Substitutions in a nanobody directed at UPF0102 protein DEU29_10843

A phenylalanine, presenting its ring from a helix, was the most distinctive residue of the site on the target, UPF0102 protein DEU29_10843 from Idiomarinaceae. Glutamine, histidine and leucine residues followed it along the helix, with loops and a strand completing the site. The binder was a nanobody of 118 residues, numbered sequentially rather than by an antibody convention. All structures and outcomes described here were computational predictions, untested by experiment.

Target sequence: MSKKAKGNRGEERAAAFLVENGLRIAARNFRIDGGEIDIVATSPAMFIFVEVKFRSEGSYIDALERISPAQTARIRFTAQHYLLQHGLNQHQLRLRFDVITITGPNADLYWLKDAF

Starting nanobody: EVQLVESGGGLVQPGGSLRLSCAASGYTFSLDVMGWYRQAPGKGREFVAAINIEGFTAYADSVKGRFTISRDNSKNTVYLQMNSLRAEDTAVYYCAALRSGSTVSFYWGQGTQVTVSS

Predicted structure:
């Protein structure tokens, strides 16, 4: 299975998992010049920006350690752009940055809320 | 309360230029993202350009290479230099701003008309 196919399957599993946990998927692979967000999920009055990391080997801890300060800064910039572009808020709106890791041959899923 | 006040709109010929300004006033603090949207008659509001407090920019494909966004953080002011204007750029241009913290606050201006016509 190619890296692209593994990535797509991982994001599909992450998106399905988020829906099973009561979230709606507002966007996938949202891109601007300067950054990308894998999944944008919503619940009432909250936007959740999700980075999906997967590894064929290692633990979820190893996958989390691969997130750099530069990557989180770009994700935050992209999230700010998404929020401004969609002009959605007339009331209180909260944002959160989550990481979903998918690791090992069984694609074990771990959801770290408020990761950064 | 933060208020956004746009200026610089007007009537211009195709190929011409305009510079829009948007100043934030009121009980202000740093605005994380400032930007511009536009709305043509009968259409939805569309994104034009945005700039964050660190100077990173984003543009709609339709304006890349023709429009330049910049900001003066000391004045909480954002500018949009619009060059090589086309009839399709005719719209009301709205300043927008976002402040993030534990909650996110959005601010919108009243809009300034840009008309590109011969």
């Amino acid at each position: 299975m190619s890296k692209k196919a593994k990535g797509n399957r991982g994001e599909e599993r992450a998106a399905a998992f988020l829906v099973e946990n009561g979230l709606r998927i507002a966007a996938r692979n949202f891109r601007i010049d300067g950054g990308e967000i894998d999944i944008v999920a919503t619940s009432p009055a909250m936007f959740i920006f999700v980075e999906v990391k997967f590894r064929s080997e290692g633990s979820y801890i190893d996958a989390l350690e691969r997130i750099s300060p530069a990557q989180t800064a770009r994700i935050r910039f992209t999230a700010q752009h998404y929020l401004l572009q969609h002009g959605l808020n007339q009331h209180q709106l909260r944002l959160r940055f989550d990481v979903i890791t998918i690791t090992g041959p069984n694609a074990d899923l771990y959801w770290l809320k408020d990761a950064f | 309360e933060v208020q956004l006040v746009e200026s610089g709109g007007g009537l211009v010929q195709p190929g011409g230029s305009l510079r829009l300004s948007c100043a934030a006033s009121g009980y202000t603090f740093s605005l994380d993202v400032m930007g511009w949207y536009r709305q043509a008659p009968g259409k939805g509001r569309e994104f034009v350009a945005a700039i964050n407090i660190e100077g990173f920019t984003a543009y709609a494909d339709s304006v890349k290479g023709r429009f330049t966004i910049s900001r003066d953080n000391s004045k909480n002011t954002v500018y949009l230099q619009m060059n090589s204007l086309r009839a399709e750029d005719t719209a009301v241009y709205y300043c927008a701003a976002l402040r993030s913290g534990s909650t996110v606050s959005f601010y919108w201006g009243q809009g300034t008309q840009v008309t590109v016509s011969s």

Each trial altered the best design so far, called the parent, and was compared with it. Substitutions were discarded unless described as carried forward. All were made in the binder's complementarity-determining regions (CDRs).

1. Glycine 35, in CDR1 and without steady target contact, was changed to threonine. For this variant, the predicted strength of binding shrank. No reliable pose emerged; the position may have had little room for a side chain.

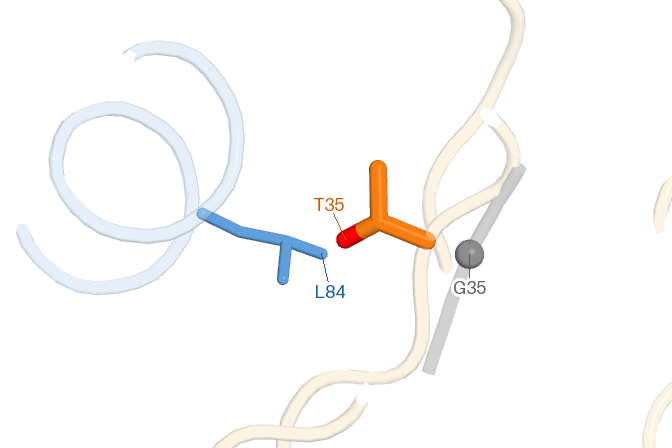
Glycine 35 to threonine, overlaid on the parent's pose near target Leu84, with the old residue gray, the new orange and the target blue. Each close-up shows one of several predicted models, with close polar atoms joined by dashes; the text follows the consensus of the predictions, so the two can differ.

2. Valine 104, in CDR3, was changed to glycine. The valine had packed against target Leu95 and formed a backbone-to-backbone hydrogen bond with target Leu93. Predicted affinity went down. The variant could not be placed confidently, perhaps because glycine both removed the packing and loosened the paired backbone.

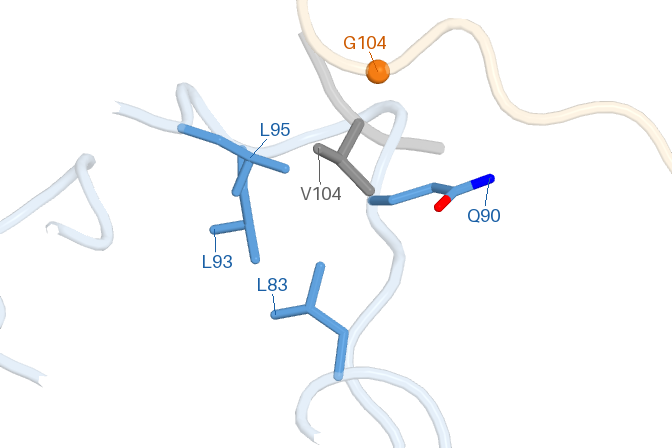
Valine 104 to glycine, with target Leu83, Leu93 and Leu95.

3. Aspartate 32 to serine was combined with asparagine 52 to arginine. The aspartate, in CDR1, had grazed target Gln80, while the asparagine, in CDR2, had rested on target Phe77. Following these substitutions, the modelled complex showed impaired binding. Its arrangement was uncertain, and the two effects could not be separated.

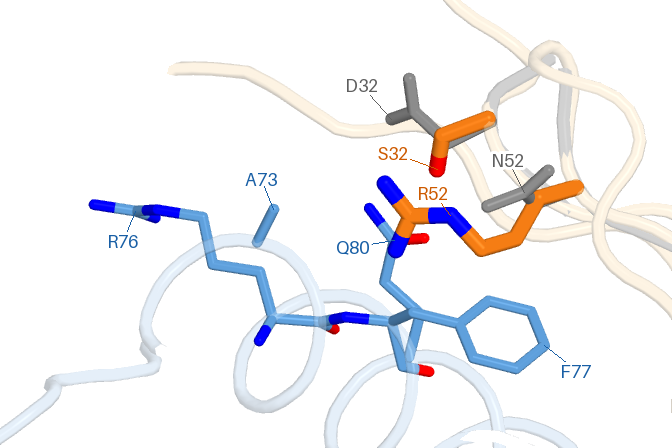
Aspartate 32 to serine and asparagine 52 to arginine, overlaid on the parent's pose beside target Phe77 and Gln80.

4. Alanine 97 to tyrosine was paired with serine 100 to leucine. These CDR3 residues had only brushed target Leu84 and Gln80, respectively. With both substitutions, the binder was expected to bind less avidly. No dependable pose was found; either larger side chain might have crowded the interface.

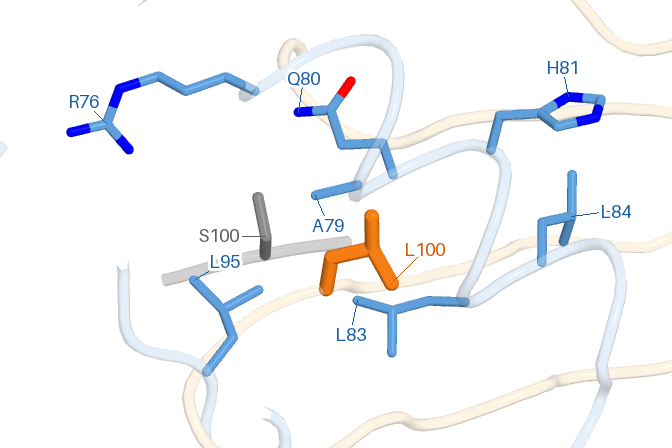
Serine 100 to leucine, overlaid on the parent's pose near target Gln80, Leu83 and Leu84.

5. Serine 100, in marginal contact with target Gln80, was changed to tyrosine alone. All told, the variant was predicted to bind more weakly. Its placement was again unresolved. Together with the preceding trial, this suggested that bulk was unwelcome here.

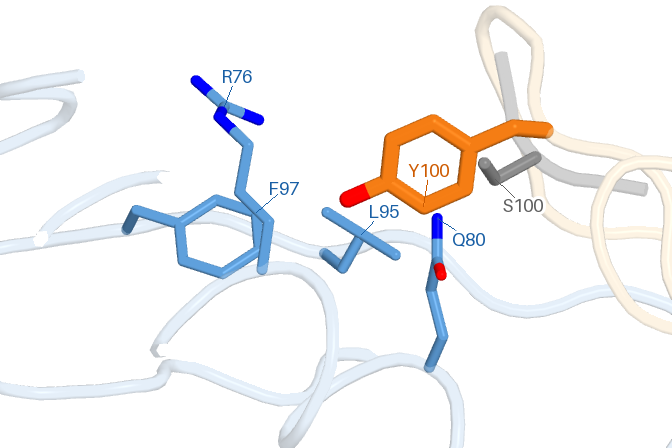
Serine 100 to tyrosine, with target Arg76, Gln80 and Leu95.

6. Glycine 35 to arginine was combined with threonine 57 to isoleucine. The glycine had no steady partner, and the CDR2 threonine had skimmed target Asp33 and Phe77. Swapped into the parent, the pair impaired predicted binding. No trustworthy pose resulted, consistent with limited space at position 35, although the isoleucine could also have contributed.

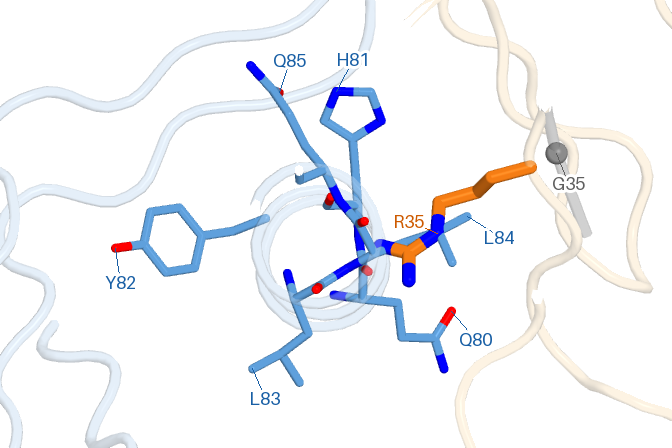
Glycine 35 to arginine, overlaid on the parent's pose near target His81, Leu84 and Gln85.

7. Valine 33, a CDR1 residue lying against target Gln80 and Leu84, was changed to tyrosine. The computed strength of binding grew greatly, and the substitution was carried forward. Tyrosine kept those partners, reached target Phe77 and His81, and hydrogen-bonded to the histidine. Binder Phe56 gained contact with target Arg74, while binder Tyr37 stopped packing on target Gln85. A broad ring with a polar tip probably suited this partly aromatic, partly polar helix face.

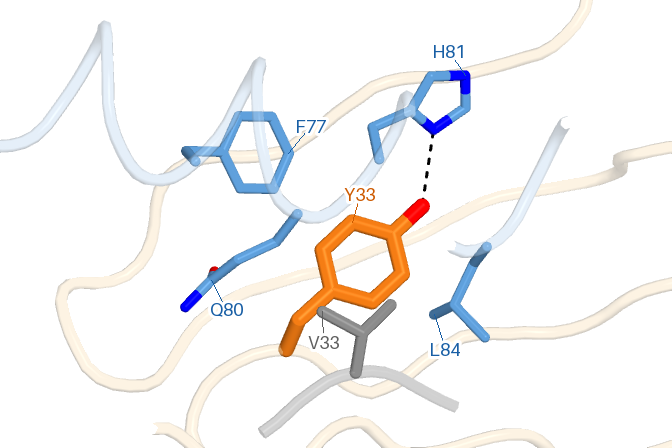
Valine 33 to tyrosine, with target Phe77, Gln80, His81 and Leu84.

8. Tyrosine 33 to asparagine was paired with phenylalanine 56 to tyrosine. The former residue had spanned the target helix from Phe77 to Leu84; the latter, in CDR2, had covered target Ala73, Arg74 and Phe77. Predicted affinity went down sharply. Binder Asn33 retained only target Phe77, and binder Tyr56 shifted to target Ala70. Binder Asp61 also approached the like-charged target Asp33. Lost packing and repulsion were plausible causes, but neither substitution was isolated.

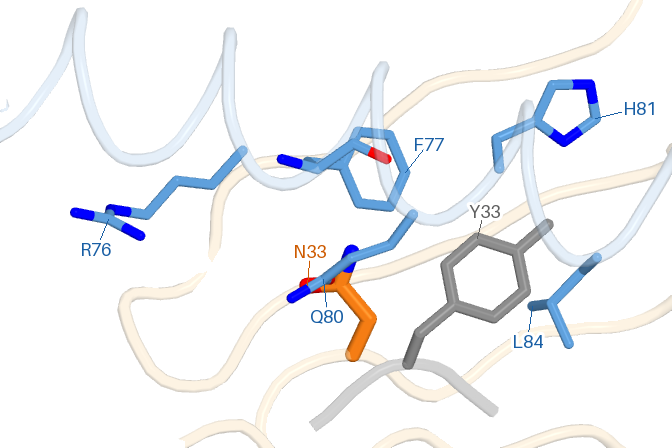
Tyrosine 33 to asparagine, with target Phe77, Gln80, His81 and Leu84.

9. Leucine 98, in CDR3 and packed against target Gln80 and Leu84, was changed to serine. The modelled complex showed essentially unchanged binding, and the parent was retained. Serine formed a hydrogen bond with target Gln80, which may have offset the lost packing.

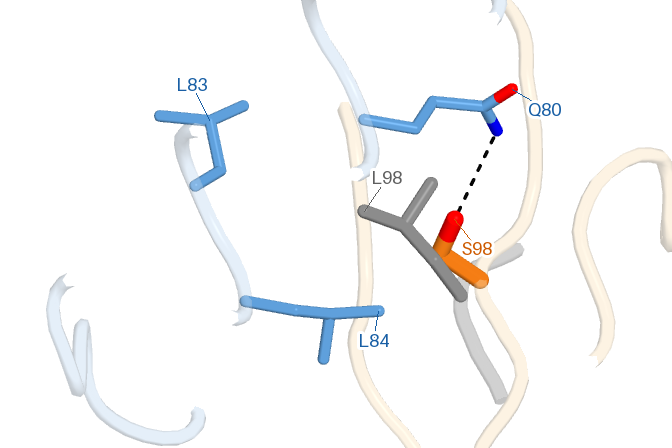
Leucine 98 to serine, with target Gln80, Leu83 and Leu84.

10. Phenylalanine 56, which lay on target Ala73, Arg74 and Phe77, was changed to isoleucine. The binder was now expected to bind more avidly, and the substitution was carried forward. Isoleucine touched the same residues, so the contacts did not explain the gain. Its compact, branched shape may have fitted the helix better.

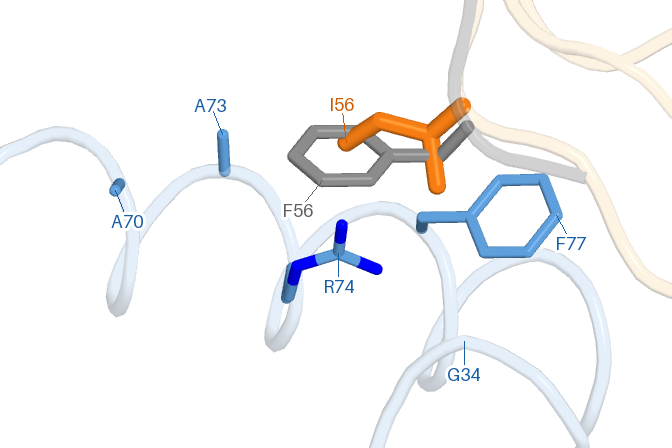
Phenylalanine 56 to isoleucine, with target Ala73, Arg74 and Phe77.

11. Tyrosine 33, which contacted target Phe77, Gln80, His81 and Leu84, was changed to alanine. All told, the variant was predicted to bind far more weakly. Alanine reached only target Gln80, and binder Asp32 lost its hydrogen bond to that residue. Binder Tyr37 gained hydrogen bonds to the backbone of target Leu84 and Gln85, but these apparently could not replace the ring and its hydroxyl.

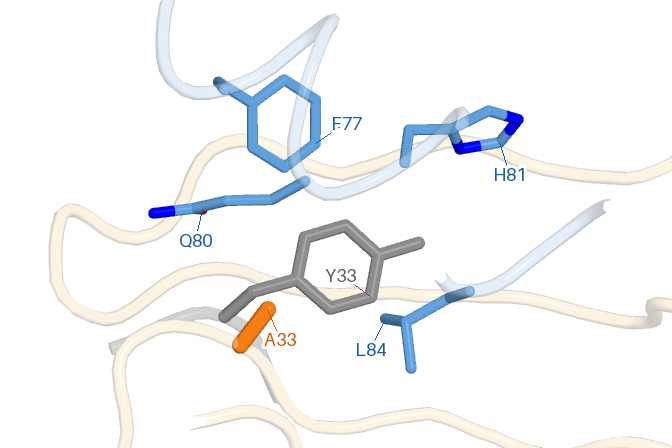
Tyrosine 33 to alanine, with target Phe77, Gln80, His81 and Leu84.

12. Alanine 58 to glycine was combined with glycine 101 to arginine. The CDR2 alanine had packed on target Asp33 and Phe77; the CDR3 glycine had no steady contact. Swapped into the parent, the pair boosted predicted binding, and both were carried forward. Binder Gly58 only grazed the alanine's partners, and binder Arg101 found no lasting partner. However, binder Asn52 replaced Asp32 in hydrogen-bonding to target Gln80, and binder Glu54 gained packing on target Ala73 and a salt bridge with target Arg76. The benefit may have come from CDR2 resettling, though neither substitution could be credited alone.

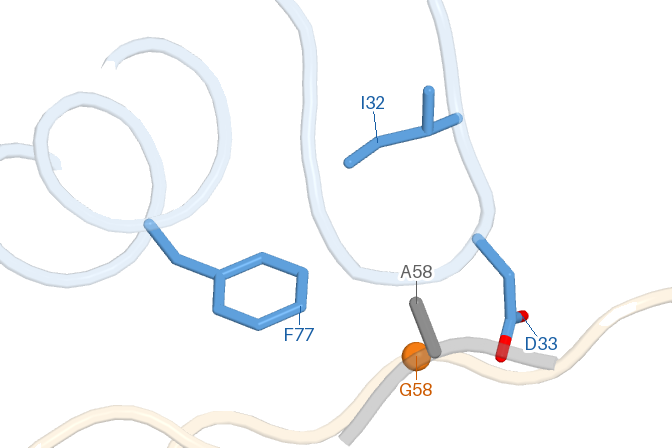
Alanine 58 to glycine, with target Ile32, Asp33 and Phe77.

13. Leucine 98, now against target Gln80 and Leu83, was changed to phenylalanine. The predicted strength of binding shrank markedly. The partners were unchanged and offered no explanation. Since serine had been tolerated earlier, the rigid ring may have been too large.

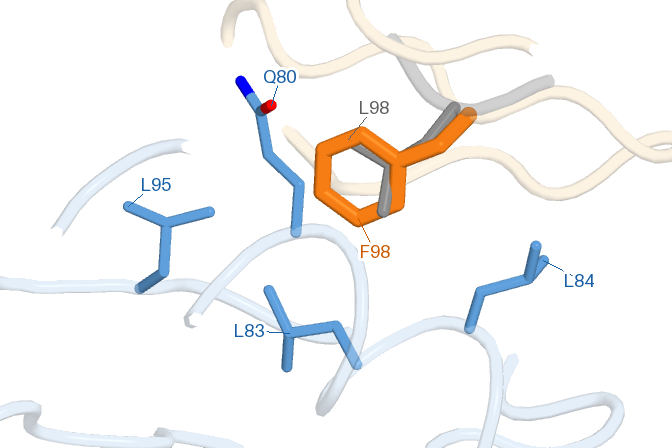
Leucine 98 to phenylalanine, with target Gln80, Leu83 and Leu84.

14. Tyrosine 33, spanning the target helix and hydrogen-bonded to its His81, was changed to arginine. Predicted affinity went down steeply. No pose could be assigned with confidence. Despite its length, a flexible, charged side chain was probably a poor replacement for the ring.

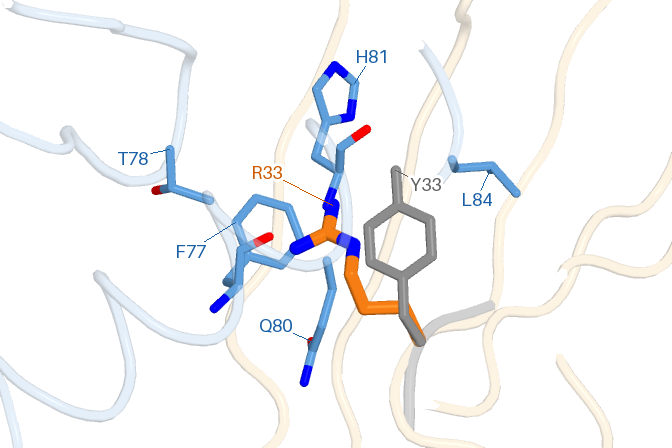
Tyrosine 33 to arginine, overlaid on the parent's pose beside target Phe77, His81 and Leu84.

15. Isoleucine 56 to leucine was paired with serine 102 to threonine. The isoleucine had contacted target Gly34, Ala73, Arg74 and Phe77, while the CDR3 serine had brushed target Arg94. The modelled complex showed severely impaired binding. Leucine lost target Gly34, and threonine remained peripheral. The hydrogen bond from binder Asn52 and the salt bridge from binder Glu54 disappeared. Altered branching at position 56 might have displaced CDR2, but a contribution from the threonine could not be excluded.

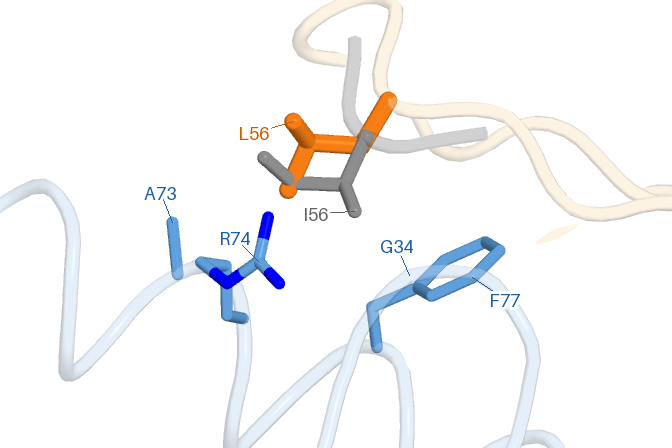
Isoleucine 56 to leucine, with target Gly34, Ala73, Arg74 and Phe77.

16. Serine 102, in slight contact with target Arg94, was changed to glycine. The binder was expected to bind much as before, and the parent was retained. Glycine grazed target Leu93 and Arg94, and binder Ser100 gained contact with target Leu95. The serine side chain seemed to contribute little.

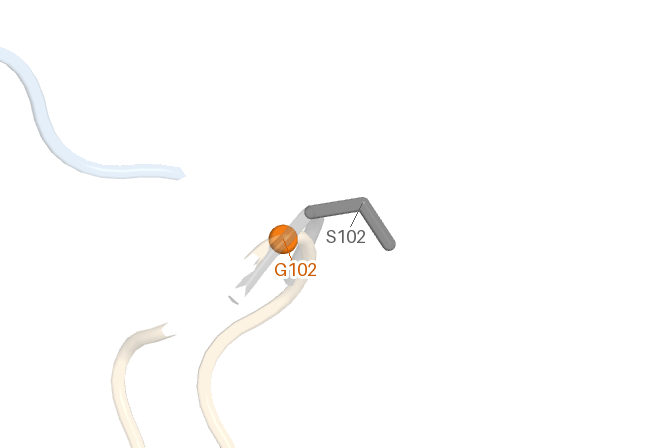
Serine 102 to glycine, with no target residue near enough to be drawn.

17. Valine 104 was changed to methionine. Besides its backbone bond to target Leu93, the valine now packed on target Leu93, Arg94 and Leu95. All told, the variant was predicted to bind far more weakly. Methionine kept the bond but packed on target Leu83 and Leu95, while binder Tyr37, Asn52 and Ile56 lost contacts elsewhere. The longer side chain may have shifted the whole binder.

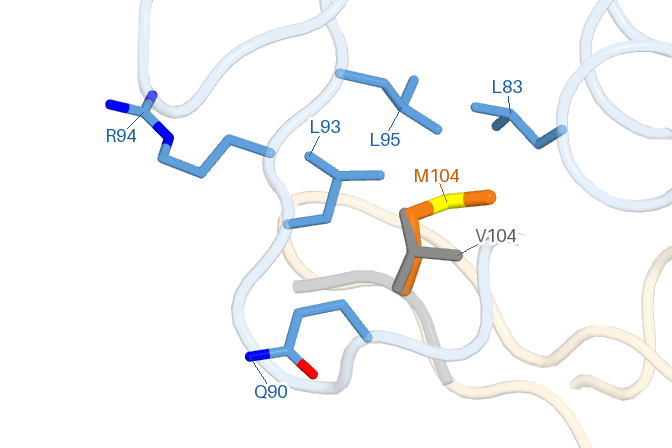
Valine 104 to methionine, with target Leu83, Leu93, Arg94 and Leu95.

18. Valine 104, seated against target Leu93, Arg94 and Leu95, was changed to threonine. Swapped into the parent, this substitution greatly impaired predicted binding. The backbone bond survived, but the packing vanished and several CDR2 contacts were lost. Because threonine resembles valine in shape, its hydroxyl was the likely liability among the target's leucines.

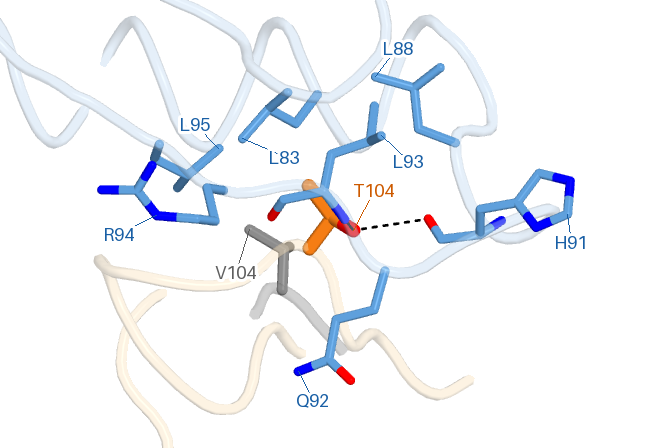
Valine 104 to threonine, with target Leu83, Leu93, Arg94 and Leu95.

19. Isoleucine 51 to leucine, in CDR2, was combined with alanine 97 to valine. The original residues had lightly touched target Phe77 and Leu84, respectively. The computed strength of binding shrank. Both contacts stayed marginal, while binder Val104 lost its packing on target Arg94. The contacts explained little, and the two effects could not be separated.

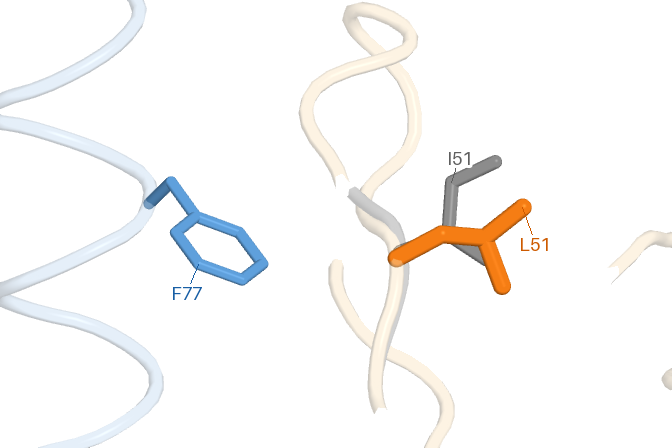
Isoleucine 51 to leucine, with target Phe77.

The best design was that of trial 12, carrying valine 33 to tyrosine, phenylalanine 56 to isoleucine, alanine 58 to glycine and glycine 101 to arginine. Its interface was modelled with confidence, and it was predicted to bind far better than the starting nanobody.

Final nanobody: EVQLVESGGGLVQPGGSLRLSCAASGYTFSLDYMGWYRQAPGKGREFVAAINIEGITGYADSVKGRFTISRDNSKNTVYLQMNSLRAEDTAVYYCAALRSRSTVSFYWGQGTQVTVSS

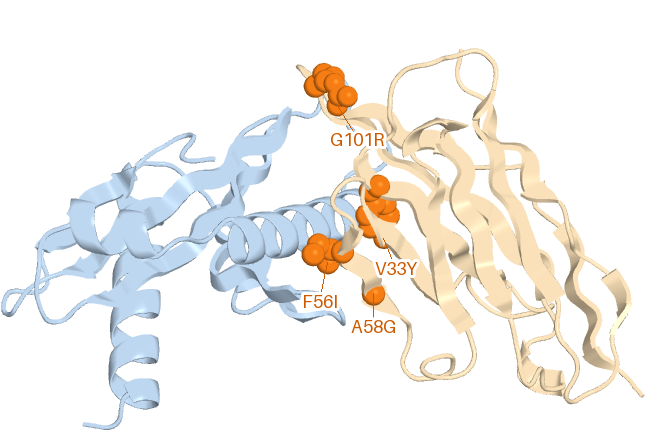
The whole final complex, with the target pale blue, the binder pale orange and side chains differing from the start as orange spheres.

The predictions favored a binder that covered the target helix from Ala73 to Leu84 and paired with the backbone at target Leu93. Binder position 33 was best served by tyrosine, with its ring across the helix and a hydrogen bond to target His81. Position 56 favored isoleucine over phenylalanine beside target Phe77, and position 104 favored the small, branched, nonpolar valine against target Leu93 and Leu95. Binder Tyr37, Phe106 and Trp108 surrounded target Leu84. Polar support came from binder Asn52 to target Gln80, and from salt bridges joining binder Glu54 to target Arg76 and binder Lys64 to target Asp33. Gly58 and Arg101 of the binder were favored as a pair.

Serine at binder position 98 and glycine at 102 were tolerated. The predictions argued against small or charged replacements at 33, phenylalanine at 98, added bulk at 35 or 100, and any of the shorter, longer or more polar side chains tried at 104.